# Designing a nanobody against a ClpX-type ZB domain-containing protein

The target is a ClpX-type ZB domain-containing protein from the Terrabacteria group.

Target sequence: MTGEDLKCSFCNKQQAQVKKLIKGLEANICDECINHFTVSVERPMKIFDGYKSKCSFCGRTQRNENDIFYEKNGVYICYECLDLCRQILE

Starting nanobody, numbered sequentially along its chain: QVQLQESGGGLVQAGGSLRLSCAASGSTVEDNRMTWYRQAPGKQREWVATMYIYYITTYASSVEGRFTLSRDNAKNTVYLQMNSLKPEDTAVYYCNLYRSGRDYWGQGTQVTVSS

Predicted structure:
């Protein structure tokens, strides 16, 4: 496995620097970034390239302007994947 | 009726690799939480790794970086790729499917890692 599999894709902290690292299809998210993002984001992430951007965790595209994606540094996580990650931490 | 069949266990030297399979019927692996546990003689069953829906996976710290979950939806099968195996990985490995508040278990497959 590569070093990319052992660090958070959003904040770049290593596995050893965080409490939990959750792996998706093409990215990882740590407990700190999960807590930082909020399911109550008021703006949809429609600034994507016309629904071409994919969730880095499940591979789906944004369905409409109300489909919430979170983005940092070119890495995306959709609402469903983020909510699942939050449930895993609880 | 949900049924799970594990396979792929065996004897391997330390540093070696094995791939475990869990074939499901009566429910789909894609739509359900799939978990591997292991149990060594005289010890309590230990969580190893979970595959959630949407390709989301988590791993016990003792196996993270060495074990990888994947699935083949067409074969309705989840895989556990185990690399860099250690004697302490020796156990019976059990596949679990969780659906609607109920757990379904396979009969297990033995993994033995010799030093």
């Amino acid at each position: 496995m590569t070093g990319e599999d052992l660090k958070c894709s959003f904040c770049n902290k290593q596995q050893a620097q965080v409490k939990k690292l959750i792996k998706g299809l093409e990215a990882n998210i740590c407990d700190e970034c999960i807590n930082h993002f909020t399911v109550s984001v008021e703006r949809p992430m429609k600034i994507f390239d016309g629904y071409k951007s994919k969730c880095s965790f499940c591979g789906r595209t944004q369905r409409n302007e109300n489909d919430i994606f979170y983005e940092k540094n070119g890495v995306y996580i959709c609402y469903e994947c983020l909510d699942l990650c939050r449930q895993i931490l609880e | 009726q949900v049924q799970l069949q594990e396979s792929g266990g065996g004897l391997v030297q330390a540093g070696g690799s094995l791939r475990l399979s869990c074939a499901a019927s009566g429910s789909t692996v894609e739509d359900n939480r799939m978990t591997w546990y292991r149990q060594a003689p005289g010890k309590q069953r230990e969580w190893v790794a979970t595959m959630y829906i949407y390709y989301i996976t988590t791993y016990a710290s003792s196996v993270e970086g060495r074990f990888t979950l994947s699935r083949d939806n067409a074969k309705n099968t989840v895989y556990l790729q185990m690399n860099s195996l250690k004697p302490e990985d020796t156990a019976v490995y059990y596949c679990n499917l969780y659906r609607s508040g109920r757990d379904y278990w396979g009969q297990g497959t033995q993994v033995t890692v010799s030093s």

Every structure and every effect on binding here is computed from a model's assessment of the interface, and none is measured.

## 1. What does Y52F/I53Q/Y54P do in the binder's CDR2?

These replacements are predicted to be very damaging. In the starting design, binder Y52 rests against target L84 and I88, Y54 against target E80 and C81, and I53 grazes target L84. The variant cannot be placed reliably. Proline may distort the loop while removing a ring from the target helix, but its effect is not isolated.

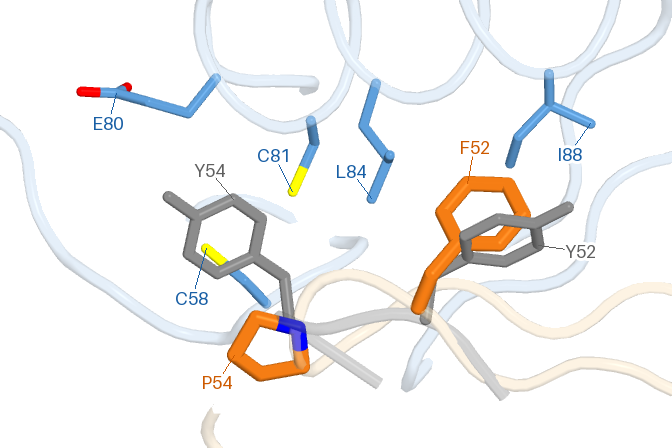
Y52F and Y54P are overlaid on the earlier pose, with old side chains gray, new ones orange, and target C58, E80, C81, L84 and I88 blue. In every panel, a dashed line is a polar contact in that particular model; the description keeps to bonds found in a majority of the models.

## 2. How does T57I fare?

It is expected to hurt badly. Binder T57, also in CDR2, makes a backbone-to-backbone hydrogen bond with target K23. Isoleucine trades a hydroxyl for more hydrocarbon and could in principle keep that bond, so the contacts do not explain why the modelled complex becomes uncertain.

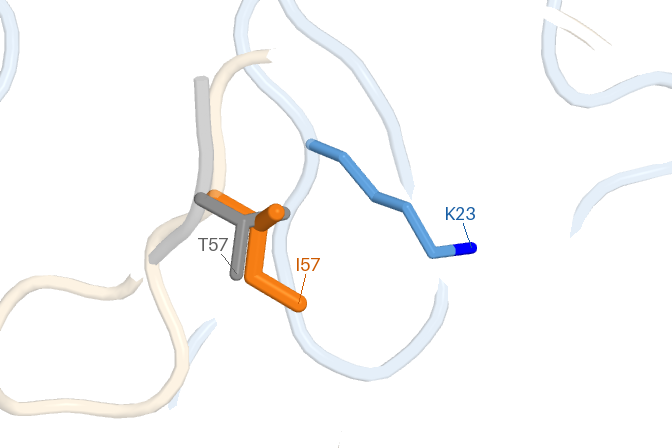
T57I is shown beside target K23.

## 3. What follows from Y54N/Y55S/T57D?

This design underperforms the start in silico. Small polar side chains replace binder Y54, which meets target E80 and C81, and binder Y55, which meets target L25, while position 57 gains a negative charge. No dependable pose emerges. Lost aromatic surface is one possible cause, and the starting sequence stays.

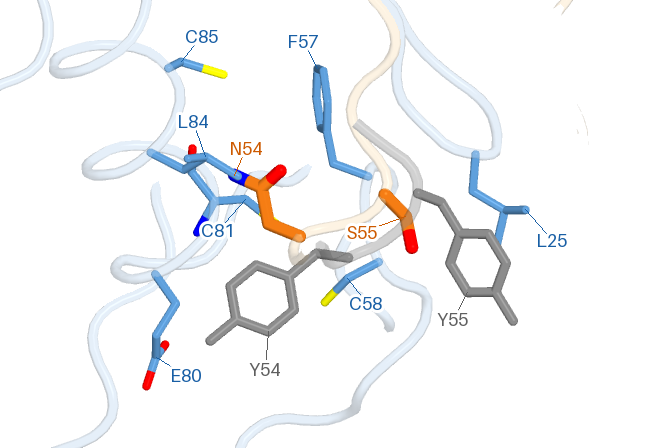
Y54N and Y55S are laid onto the earlier pose near target L25, E80 and C81.

## 4. What happens with Y55G/T57W/Y59E?

The design is predicted to bind much more tightly and becomes the best design so far. Binder G55 gives up the tyrosine's contact with target L25 and only brushes K23 and G24. Binder W57 keeps the backbone bond to target K23 and now also lies against that residue. Binder E59 forms a salt bridge with the same lysine, where Y59 had no lasting contact, and binder Y54 additionally reaches target L84.

Lysine has a hydrocarbon stem and a charged tip, so a broad ring and a carboxylate plausibly suit it together. This design alone cannot divide the credit among the three CDR2 replacements.

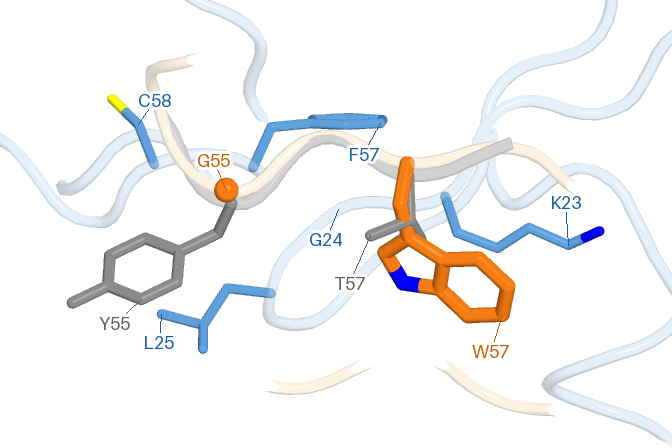
T57W and Y55G appear with target K23, G24 and L25.

## 5. Does W57Q change the prediction?

Yes, it is predicted to bind more weakly than design 4. Binder Q57 retains both the backbone bond and the packing with target K23. The kinds of contact therefore do not explain the loss, though a flexible amide may cover the lysine less well than a flat indole.

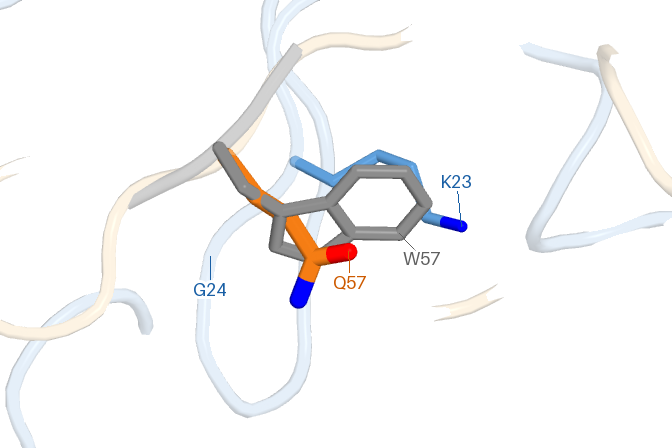
W57Q is drawn next to target K23 and G24.

## 6. What is the effect of E59Y?

Restoring the original tyrosine is expected to hurt severely. Binder E59 pairs with the positive charge of target K23, which a neutral tyrosine cannot do, and the variant has no trustworthy placement. This single reversal suggests that E59 is an important part of design 4.

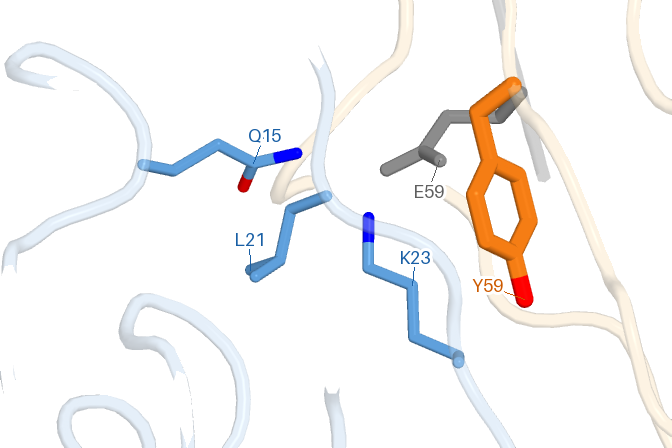
E59Y is superimposed on the earlier pose with target Q15, L21 and K23.

## 7. How does T58F compare?

It is far inferior by the score. In design 4, binder T58 touches target K20 and sits between the two CDR2 residues that hold target K23. With phenylalanine the binding arrangement is uncertain, perhaps because the ring needs more room than this site offers.

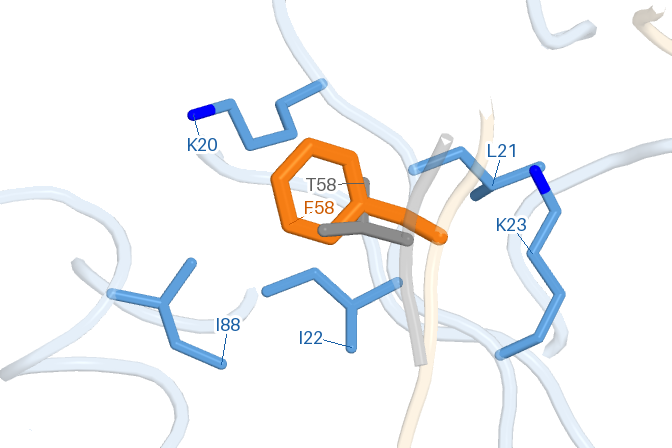
T58F is shown among target K20, L21, I22, K23 and I88.

## 8. What does I56L do?

This replacement is predicted to be advantageous and is carried forward into the best design so far. Binder I56, in CDR2, nestles against target F57, C81, L84 and C85. Leucine keeps the first three and exchanges C85 for target I22. The two side chains are equal in size but branch at different points, so the gain probably reflects a better fit to this hydrophobic patch.

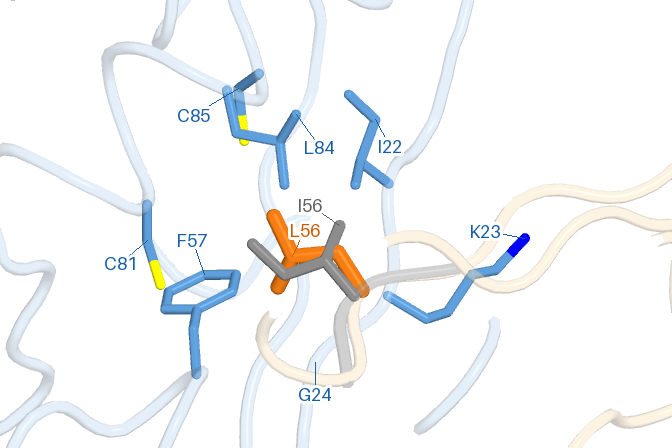
I56L is surrounded by target I22, F57, C81, L84 and C85.

## 9. Where does Y52T/Y54L/L56I lead?

It greatly underperforms design 8 in silico. Binder T52 still meets target I88 and adds L84, L54 keeps the tyrosine's partners, and I56 adds target I88. Binder T58 and E59 gain hydrogen bonds to target L21 and K20, respectively, while framework residue E64 loses its bond to target Q15.

Added contacts evidently do not guarantee a better prediction. Undoing I56L probably contributes, and the smaller side chains at 52 and 54 may cover the target helix less well.

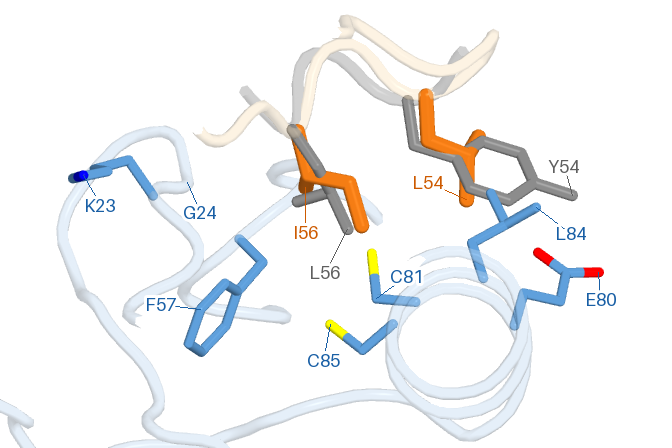
L56I and Y54L face target F57, E80, C81, L84 and C85.

## 10. What comes of T58Q?

Binding is predicted to be weaker. Binder T58 leans on target I22 in design 8, whereas glutamine makes only glancing contact with target K20, L21 and I88. Together with T58F, this suggests that a compact side chain fits best against the target strand.

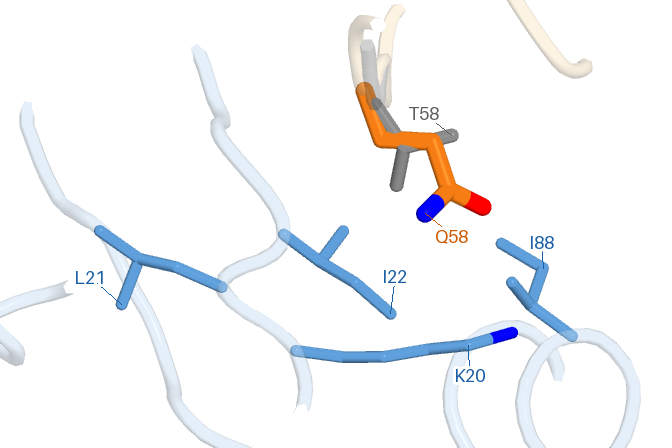
T58Q appears with target K20, L21, I22 and I88.

## 11. How does E59Y behave alongside L56?

It is again predicted to be very damaging. In design 8, binder E59 hydrogen-bonds to target Q15 as well as pairing with K23. Tyrosine leaves the pose unresolved, as it did before, which points to a need for the negative charge in both backgrounds.

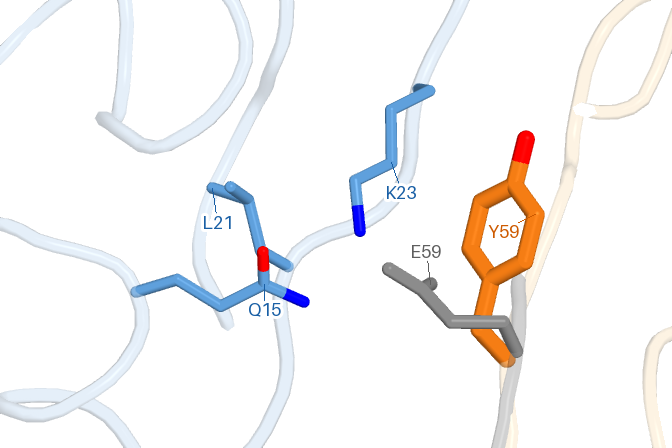
E59Y is laid over the earlier pose beside target Q15, L21 and K23.

## 12. What happens with G55P?

The design is far inferior by the score. Binder G55 only skims target K23 and G24, while proline settles against target L25. That new contact does not account for the decline. Glycine allows backbone angles that proline forbids, so the cost may lie in the shape of the CDR2 loop.

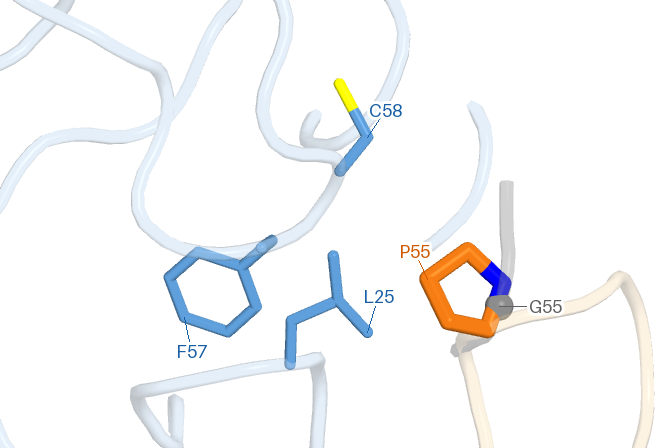
G55P is drawn with target L25, F57 and C58.

## 13. How does Y54W/L56F/W57Y fare?

These replacements are expected to hurt greatly. They alter binder Y54 on the target helix, L56 in the hydrophobic patch and W57 on target K23, and no convincing pose remains. Phenylalanine may overfill the space that leucine occupies, although any of the three could be responsible.

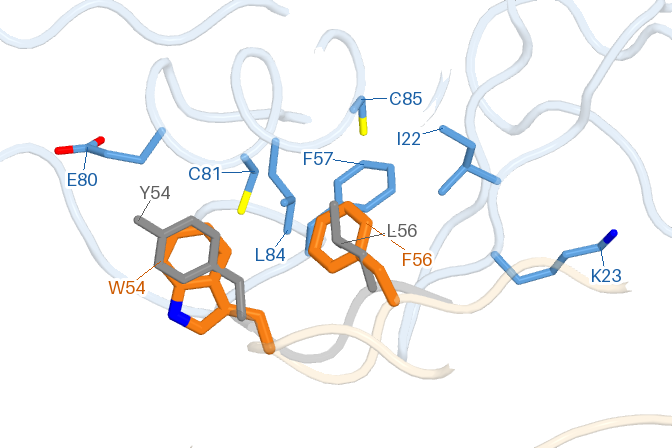
L56F and Y54W are shown near target I22, F57, E80, C81 and L84.

## 14. What does Y52P/L56F/T58H do?

It is predicted to bind much more weakly. Binder Y52 normally meets target I88, while L56 and T58 both meet target I22. The variant's contacts cannot be read with confidence. Proline could strain the backbone and the new aromatic rings could crowd the interface, but these effects cannot be separated.

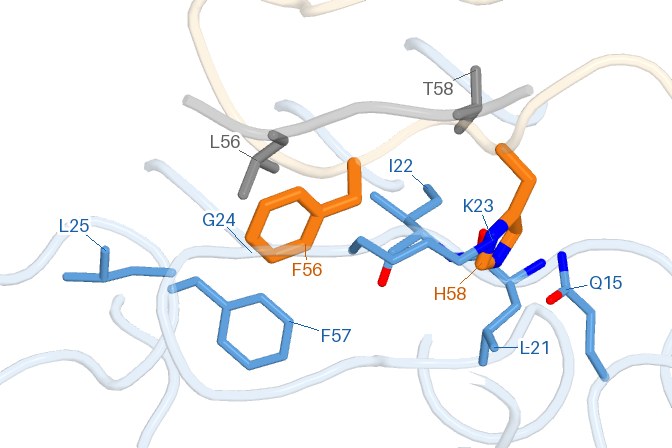
L56F and T58H are overlaid on the earlier pose by target L21, I22, K23 and F57.

## 15. What is the result of I53V/L56V/W57Q?

The design underperforms by a wide margin in silico. All three binder side chains shrink: I53 at the edge of target L84, L56 in the hydrophobic patch and W57 on target K23. The complex is no longer modelled reliably. W57Q was already unfavorable alone, and valine at 56 may be too short to fill the patch.

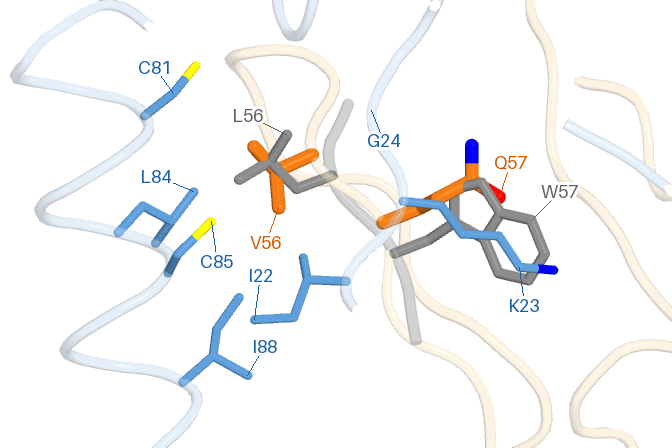
L56V and W57Q appear beside target I22, K23, C81 and L84.

## 16. Does E59D make a difference?

It is predicted to be tolerated, with essentially no change, so design 8 remains the best design so far. Binder D59 keeps the hydrogen bond to target Q15 and the salt bridge to K23, although binder E64 loses its own bond to Q15. Charge seems to matter more than length at position 59.

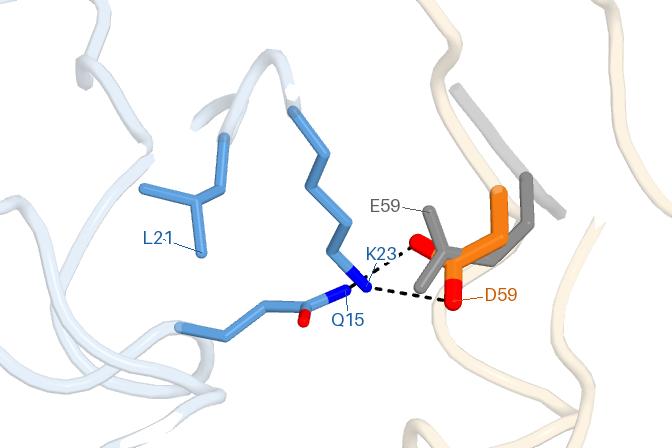
E59D is shown with target Q15, L21 and K23.

## 17. How does Y52S/Y54F/E59F compare?

This combination is predicted to be highly damaging. It removes the binder ring that meets target I88, the hydroxyl of binder Y54, and the carboxylate that engages target Q15 and K23. The resulting pose is uncertain. Given both E59Y designs, the lost charge is a likely contributor.

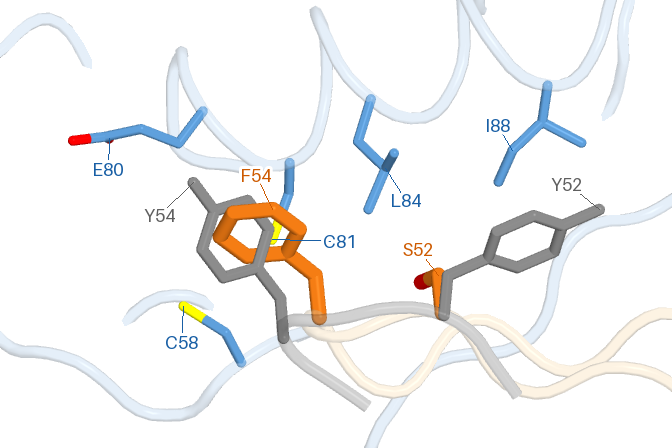
Y54F and Y52S are placed on the earlier pose near target E80, C81, L84 and I88.

## 18. What follows from W57T?

Returning to threonine is expected to hurt. Binder T57 preserves the backbone bond to target K23 but loses the packing that tryptophan supplies. Because nothing else is replaced, this supports a contribution from W57 itself, probably through its ring lying along the lysine.

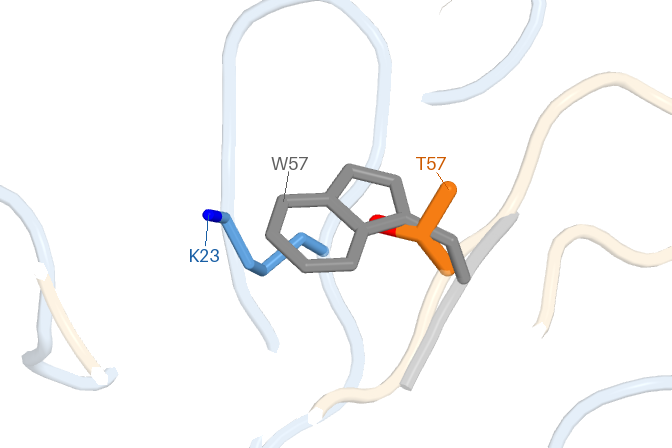
W57T is drawn beside target K23.

## 19. What is the effect of W57E?

The design is predicted to bind far more weakly. Binder E57 keeps the backbone bond and packing with target K23 and even adds a salt bridge to it, while binder E64 loses its hydrogen bond to target Q15. With binder E59 already paired to that lysine, a second acid may bring repulsion and a cost of shedding water that outweigh the attraction.

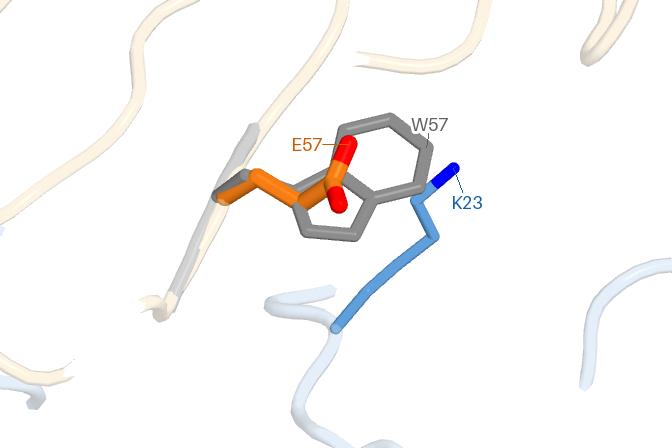
W57E appears next to target K23.

## The final design and what the target wants

The best design overall is design 8, which carries Y55G/I56L/T57W/Y59E. It far outperforms the start in silico, and its interface is modelled with confidence.

Final sequence: QVQLQESGGGLVQAGGSLRLSCAASGSTVEDNRMTWYRQAPGKQREWVATMYIYGLWTEASSVEGRFTLSRDNAKNTVYLQMNSLKPEDTAVYYCNLYRSGRDYWGQGTQVTVSS

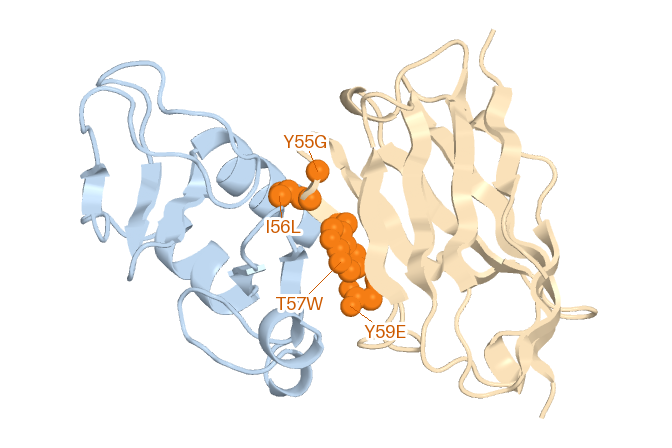
The whole final complex shows the target in pale blue and the binder in pale orange, with side chains that differ from the start as orange spheres.

The predictions favor a CDR2 that holds target K23 in three ways: a backbone hydrogen bond from binder position 57, tryptophan packing from the same position, and a salt bridge from position 59. Glutamate and aspartate serve about equally at 59, and both reach target Q15, which the binder's framework E64 also contacts in the final design.

On the hydrophobic patch of target I22, F57, C81 and L84, they favor leucine over isoleucine at binder position 56. Binder Y52 and Y54 cover the target helix from E80 to I88, though neither is tested alone. A compact threonine suits binder position 58, and glycine is preferred to proline at 55.

The predictions argue against tyrosine in place of the acid at 59, a second acid or a smaller side chain at 57, larger residues at 58 and proline at 55. An extra contact, even a salt bridge, is not enough reason to keep a replacement.